# Mutating a nanobody against a RelE/ParE family toxin

Our target was a type II toxin-antitoxin system RelE/ParE family toxin from Sulfurimonas.

Target sequence: MKIKVLFTSNAVHKLDKIADYIYEKTQSKKLTRNYLKKLREFLASTLQNFPKAGRPADEIYKNTRKLVYQSYSIIYSYDDEEDHIVYILTLYRENLP

Starting nanobody, numbered sequentially along the chain: QVQLVESGGGLVQAGGSLRLSCAASGFTSSNIIMHWYRQAPGKEREWVAAINTTTGQTHYADSVKGRFTISRDNAKNTVYLQMNSLKPEDTAVYYCNVVEFPGPPNPKRYWGQGTQVTVSA

This is the structural model for those sequences.
């Protein structure tokens, strides 16, 4: 059965902040949209097939996992005893200067 | 206190329509995803649809796409499931499920008591 990957409102807000950062760095709306598209596609395809691909991240938030994409950490929840849904909870830059 | 009140179930002939309602109250966060699930006798509970009540984004199971529409009325804190072109295989108890993310993200899950939908041939 295929796992559903849903973004919380907080995760969508964080994606908007990532978009602002990419636009400031590239000055290109096209490059910015493409980057966010690839990030969303990576999360969907990876976690639909491998919902436990991220390491446990209880030290960050209880009952969560952490997946890394390039310089971004993605915190998500998946509880195979409750439902077959992955919730993307937040995203942030790994190793920020 | 969190409360979920489902309504709108009933008996309907195949090809007919029903609209289910789930009125939700008592949440401390607006970061909520609402779901409909259904369970037929002797079968596993099946996910049907979801809506993010803040962004309006919707999702559907393949078995109901094009026939069912999930929607919201945020002023009433109510989510609806419009079920059209009903088939006997849609017969089930339909459950409202709410997942709240009251940051830091520690999801809390709440279930309604269910409403029976019976579709006769």
């Amino acid at each position: 059965m295929k796992i559903k990957v849903l973004f919380t409102s907080n995760a969508v807000h964080k994606l908007d902040k990532i978009a602002d950062y990419i636009y400031e760095k590239t000055q290109s709306k096209k490059l910015t949209r493409n980057y966010l598209k690839k990030l969303r596609e990576f999360l969907a395809s990876t976690l639909q097939n491998f919902p436990k691909a991220g390491r446990p991240a209880d030290e960050i938030y209880k009952n969560t996992r952490k997946l890394v994409y390039q310089s971004y950490s993605i915190i998500y929840s998946y509880d195979d005893e409750e439902d077959h849904i992955v919730y993307i909870l937040t995203l942030y830059r790994e190793n920020l200067p | 206190q969190v409360q979920l009140v489902e309504s709108g179930g009933g008996l309907v002939q195949a090809g007919g329509s029903l609209r289910l309602s789930c009125a939700a109250s008592g949440f401390t966060s607006s970061n909520i995803i609402m779901h409909w699930y259904r369970q037929a006798p002797g079968k596993e509970r099946e996910w049907v649809a979801a809506i993010n009540t803040t962004t309006g984004q919707t999702h559907y199971a393949d078995s109901v796409k094009g026939r069912f529409t999930i929607s919201r009325d945020n002023a009433k804190n109510t989510v609806y499931l419009q079920m059209n072109s009903l088939k006997p295989e849609d017969t089930a108890v339909y459950y409202c499920n709410v997942v709240e993310f009251p940051g830091p993200p520690n999801p809390k899950r709440y279930w309604g008591q269910g409403t029976q939908v019976t579709v006769s041939a």

Every structure and change in binding you will meet here was computed, and none was measured.

## Trial 1: Asn52→Ser/Pro105→Val

We began with the binder's Asn52, in CDR2, which hydrogen-bonded to the target's Ser9 and Phe7 backbone, and Pro105, in CDR3, which rested against target Tyr61 and Leu89. These mutations yielded a much looser predicted binder, and we kept the starting design. No reliable complex emerged, though serine may have been too short to make asparagine's bonds.

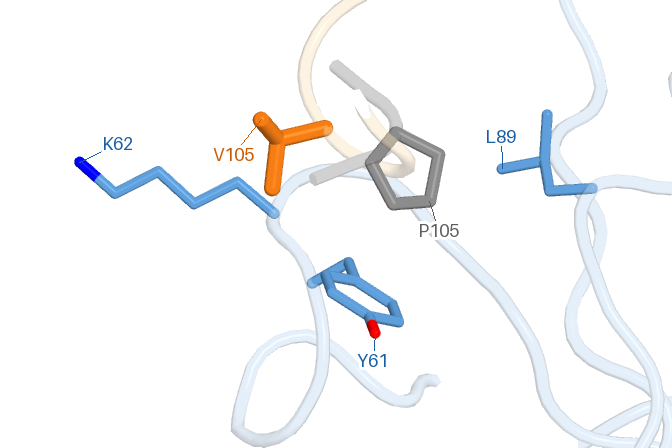
Pro105→Val beside target Tyr61, Lys62 and Leu89, with the old side chain gray, the new one orange and target residues blue. Here and below, any dashes link polar atoms that lie close in one sampled model; the text goes by what most predictions agree on, which may be fewer bonds.

## Trial 2: Thr55→Asn/Val99→Ile

Thr55, in CDR2, only grazed the target's Ser9, while Val99, in CDR3, lay against its Tyr87. The pair was predicted to be strongly affinity-reducing and was dropped. Without a trustworthy pose, we could not say which mutation mattered.

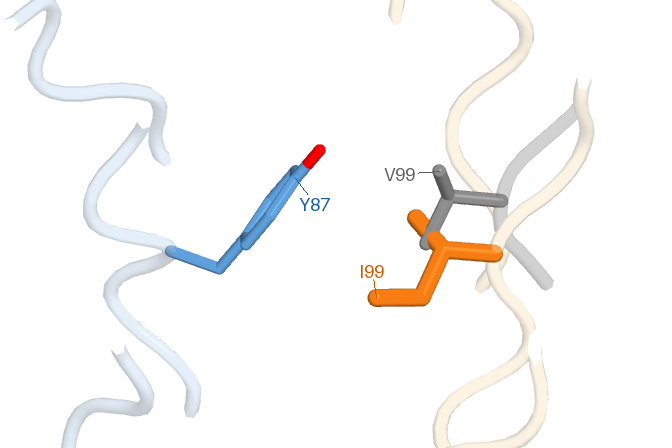
Val99→Ile beside target Tyr87.

## Trial 3: Asn31→Tyr/Arg109→Lys

Asn31, in CDR1, hydrogen-bonded to the backbone of target Ser9. Arg109, in CDR3, touched the target's Glu82 and formed a salt bridge with its Asp83. This variant was predicted to engage the target far less strongly, so we discarded it. Its placement was uncertain, but lysine preserved the charge, making the bulky tyrosine a plausible suspect.

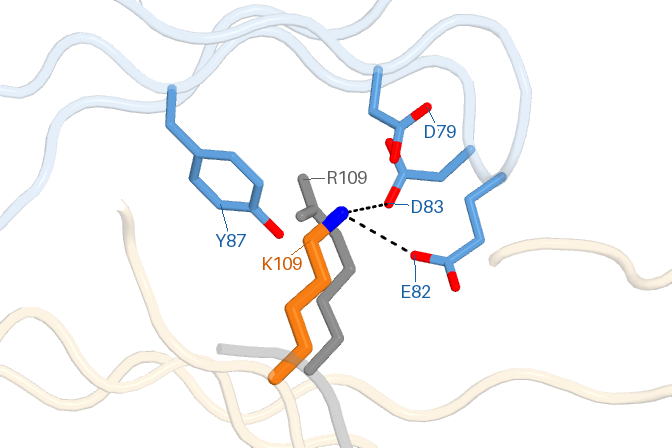
Arg109→Lys near target Asp79, Glu82, Asp83 and Tyr87.

## Trial 4: Ala50→Lys/Phe101→Leu

Ala50, in CDR2, brushed target Leu6, and Phe101, in CDR3, nestled against target Thr8, Tyr87 and Leu89. The variant lost a great deal of predicted affinity, leaving the starting design in place. It had no convincing pose. A long, charged side chain beside leucine could have hurt, as could losing the aromatic ring.

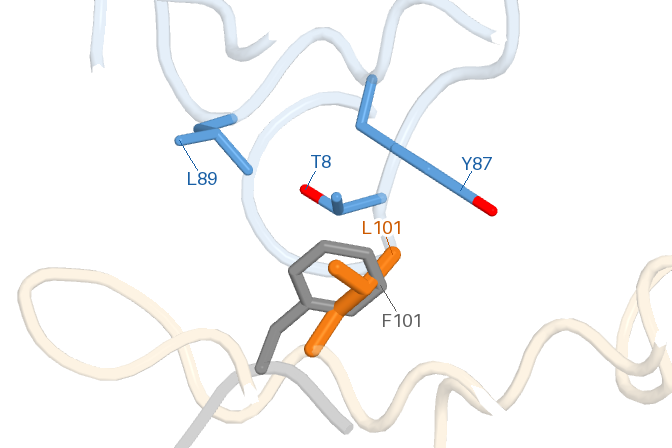
Phe101→Leu among target Thr8, Tyr87 and Leu89.

## Trial 5: Pro104→Ile/Pro107→Arg

Now consider two CDR3 prolines. Pro104 leaned on target Tyr61, while Pro107 had no lasting contact. The predicted effect was favorable for binding, and this became the working design.

Ile104 reached the target's Tyr61, Leu89 and Thr90, and Arg107 formed a salt bridge with its Glu82 and lay against its Tyr87. Elsewhere, binder Tyr37 gained a hydrogen bond to target Asp83, Pro105 met target Lys62, and Arg109 let go of Glu82. Broader hydrophobic contact and a positive charge beside an acidic loop could both have helped.

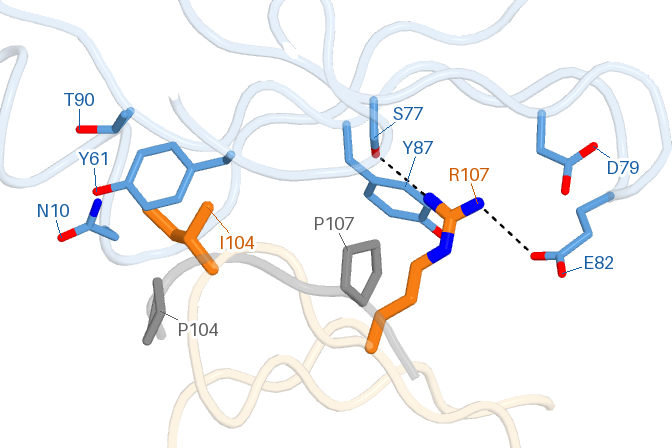
Pro104→Ile/Pro107→Arg near target Tyr61, Glu82, Tyr87 and Thr90.

## Trial 6: Pro105→Thr/Arg109→Lys

At this point, Pro105 touched target Tyr61 and Lys62, and Arg109 paired with target Asp83. The two mutations yielded a tighter predicted binder, and we carried both forward.

Thr105 sat against the target's Tyr61, Thr64 and Leu89, while Lys109 moved the salt bridge to its Glu82. Removing another proline perhaps let CDR3 settle more closely. Notice that Arg109→Lys had also appeared in trial 3: a pair's result need not describe each member.

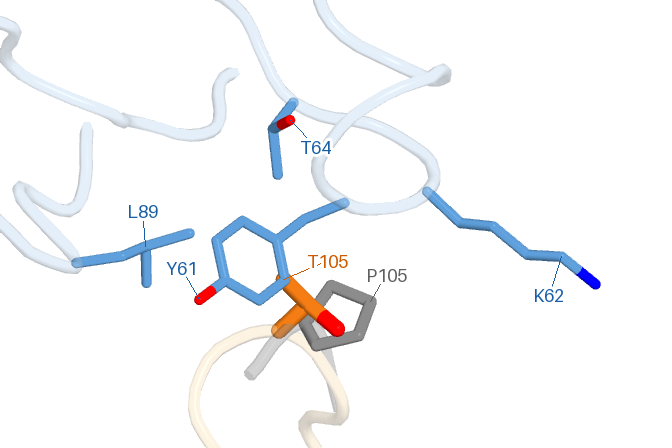
Pro105→Thr beside target Tyr61, Lys62, Thr64 and Leu89.

## Trial 7: Asn31→Ser/Thr54→Asp

Both residues met Ser9 in the target's helix. Asn31 hydrogen-bonded to its backbone and side chain, and Thr54, in CDR2, both bonded to it and pressed against it. The pair was predicted to be affinity-enhancing and joined the working design.

Ser31 hardly reached Ser9, while Asp54 kept both of threonine's interactions. A carboxylate is a good acceptor for a serine hydroxyl, which may have outweighed the bonds given up.

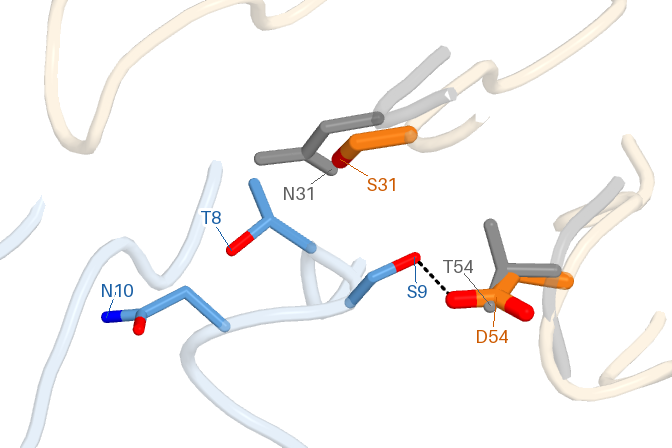
Asn31→Ser/Thr54→Asp near target Thr8, Ser9 and Asn10.

## Trial 8: His59→Ile/Ile104→Leu

His59, in CDR2, rested on target Leu6, and Ile104 on target Tyr61, Leu89 and Thr90. This variant engaged the target less strongly in the prediction, and we set it aside.

Ile59 still touched Leu6, but Leu104 traded Leu89 and Thr90 for target Asn10, keeping Tyr61. Isoleucine's branching may have fitted that strand better.

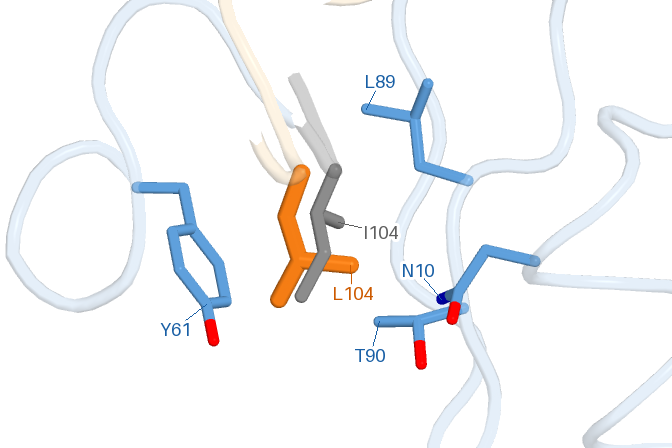
Ile104→Leu among target Asn10, Tyr61, Leu89 and Thr90.

## Trial 9: Ser31→Ala/Asp54→Trp

We returned to target Ser9, which Ser31 skimmed and Asp54 held by a hydrogen bond. The variant lost much of its predicted affinity and was not kept.

Ala31 skimmed Ser9 just as before, whereas Trp54 touched it without bonding. Binder Arg107 also lost a hydrogen bond it had by then formed with target Ser77. Replacing a small acceptor with a large ring was the likelier problem.

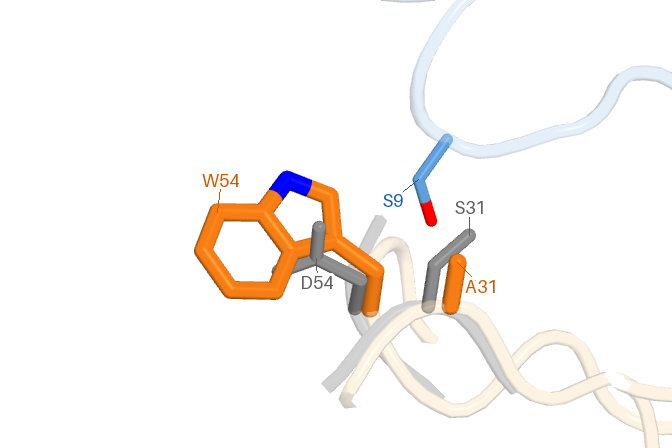
Ser31→Ala/Asp54→Trp beside target Ser9.

## Trial 10: Val99→Ile/Thr105→Ile

Val99 lay against target Tyr87, and Thr105 against target Tyr61 and Leu89. The computed effect was unfavorable for binding, so the working design stood.

Ile105 kept both partners, but Ile99 nearly lost Tyr87, and binder Asn52 lost its bond to target Ser9. Extra bulk may have shifted the interface. Val99→Ile had now fared poorly twice, although never alone.

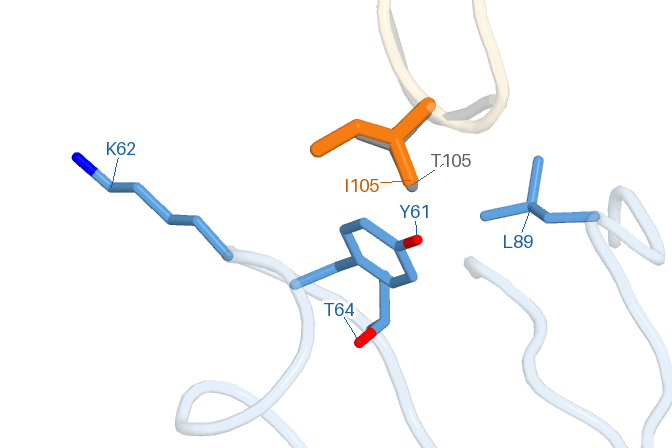
Thr105→Ile beside target Tyr61, Lys62, Thr64 and Leu89.

## Trial 11: Met34→Ala/Pro102→Leu

Neither Met34, in CDR1, nor Pro102, in CDR3, touched the target consistently. Mutating them yielded a tighter predicted binder, which became the working design.

The new residues made no steady contact either. In fact, binder Phe101 lost target Leu89, and Lys109 lost its salt bridge to target Glu82. The contacts did not explain this gain.

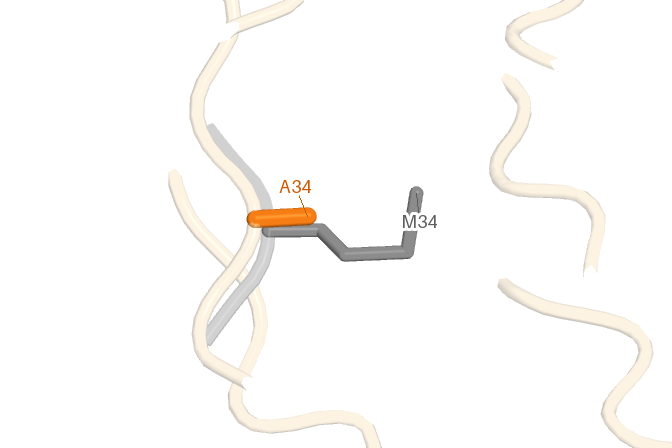
Met34→Ala, with no target residue near enough to be drawn.

## Trial 12: Ile32→Leu/Thr55→Val

Ile32, in CDR1, had no regular partner, while Thr55 now rested on Val12 in the target's helix. The pair was predicted to be about affinity-neutral, and we did not adopt it.

Leu32 stayed clear of the target, and Val55 kept Val12. Valine has nearly threonine's shape, so the hydroxyl seemed dispensable.

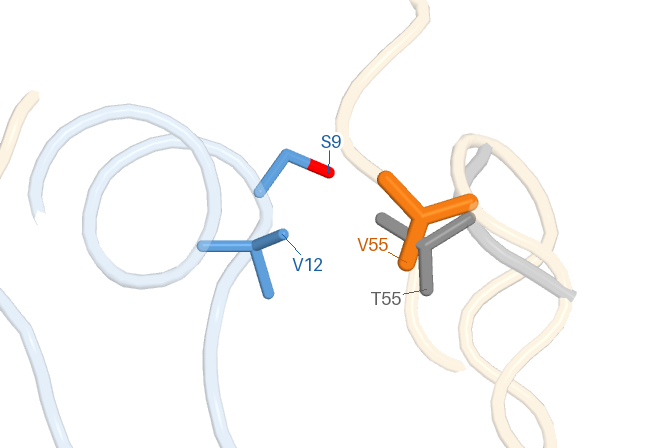
Thr55→Val beside target Ser9 and Val12.

## Trial 13: Asn52→Glu/Phe101→Leu

Asn52 hydrogen-bonded to target Ser9 and the Phe7 backbone, and Phe101 covered target Thr8 and Tyr87. This variant was predicted to engage the target far less strongly and was rejected.

No dependable pose was found. Glutamate is longer than asparagine and lacks its hydrogen-bond donor, and leucine lacks the ring, so either could have been responsible.

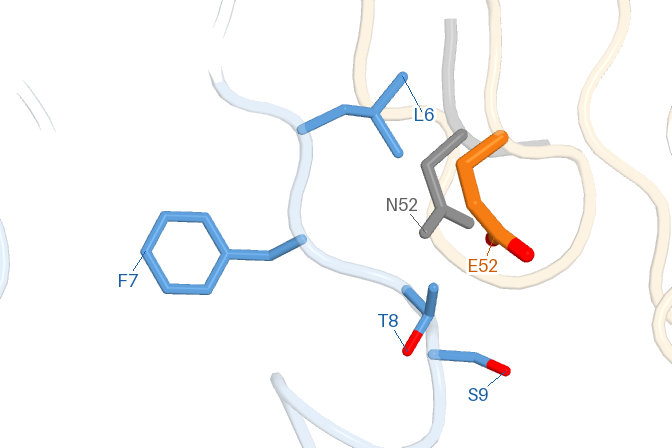
Asn52→Glu near target Leu6, Phe7, Thr8 and Ser9.

## Trial 14: Thr55→Val/Asn106→Arg

Thr55 touched target Val12, while Asn106, in CDR3, had no stable contact. The variant roughly kept its predicted affinity, and the working design stayed unchanged.

Val55 again met Val12. Arg106 found no partner, suggesting that added positive charge did little without something to pair with.

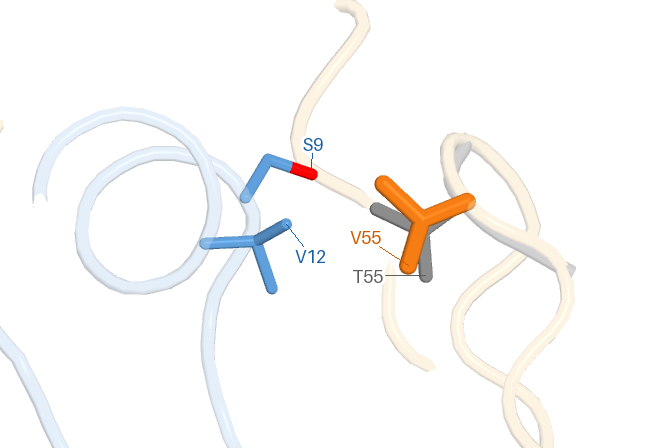
Thr55→Val near target Ser9 and Val12.

## Trial 15: Thr55→Pro/Phe101→Met

Here Thr55 sat on target Val12, and Phe101 on target Thr8 and Tyr87. The predicted effect was very unfavorable for binding, and we kept neither mutation.

Pro55 left the target, and neighboring Asp54 lost all contact with target Ser9. Met101 retained only Thr8. Proline may have distorted CDR2, while methionine apparently could not replace the ring against Tyr87.

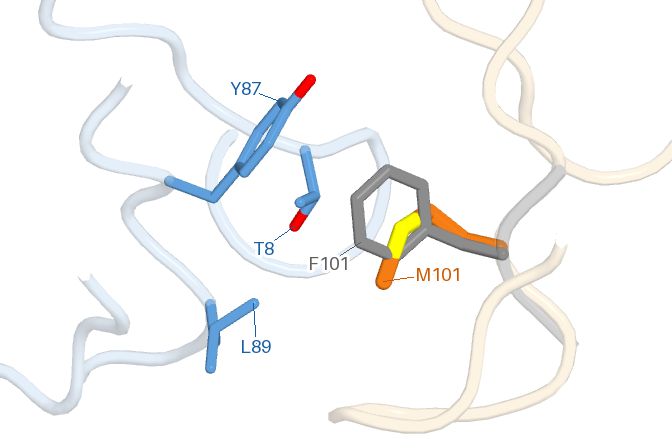
Phe101→Met among target Thr8, Tyr87 and Leu89.

## Trial 16: Thr55→Glu/Arg107→Tyr

Thr55 leaned on target Val12, and Arg107 hydrogen-bonded to target Ser77. These mutations yielded a looser predicted binder and were left out.

Glu55 kept Val12, but Tyr107 had no steady contact. Binder Ile33 gained target Leu6 and Lys109 regained its bridge to target Glu82, evidently without compensating. Losing arginine's bond, or putting a charge against valine, could explain the decline.

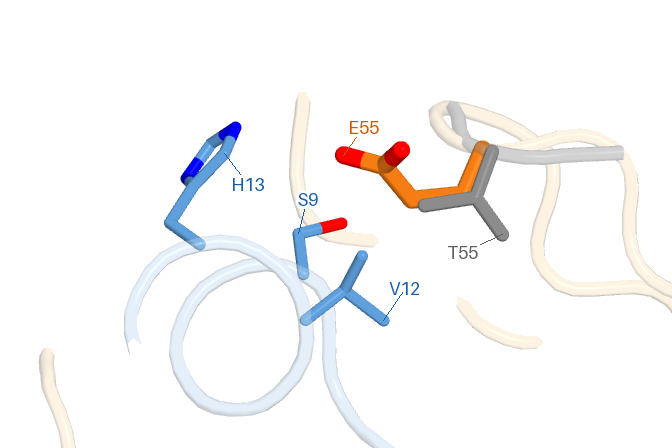
Thr55→Glu beside target Ser9, Val12 and His13.

## What this target wants

The best design came from trial 11 and was predicted to bind far better than the start. It carried Asn31→Ser/Met34→Ala/Thr54→Asp/Pro102→Leu/Pro104→Ile/Pro105→Thr/Pro107→Arg/Arg109→Lys.

Final sequence: QVQLVESGGGLVQAGGSLRLSCAASGFTSSSIIAHWYRQAPGKEREWVAAINTDTGQTHYADSVKGRFTISRDNAKNTVYLQMNSLKPEDTAVYYCNVVEFLGITNRKKYWGQGTQVTVSA

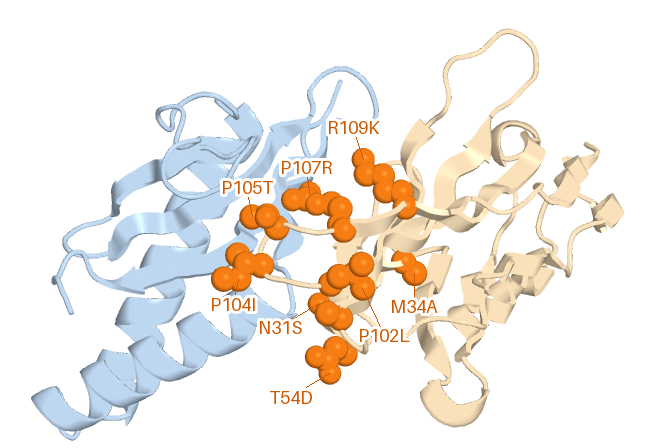
The final complex, with the target pale blue, the binder pale orange and side chains that differ from the start as orange spheres.

So what did the predictions favor? Since mutations came in pairs, each preference remains an inference. Around the target's Phe7 and Ser9, they favored compact hydrogen-bonding residues, the binder's Asn52 and Asp54, with threonine or valine at 55 against target Val12.

Around target Tyr87, they favored keeping the aromatic Phe101 and the small Val99, with Ile33 alongside and His35 supplying a hydrogen bond. At target Tyr61 and Leu89, the branched Ile104 and Thr105 did well. The target's acidic loop suited positive and polar partners: Asp83 ended up paired with binder Arg45 and Lys109 and bonded to Tyr37, while Arg107 reached target Ser77. Binder Trp47, His59 and Asp62 completed the interface at target Lys4, Leu6 and Lys2, respectively.

The predictions argued against large rings at binder positions 31 and 54, proline at 55 and lysine at 50, and against giving up Asn52, Phe101 or Arg107.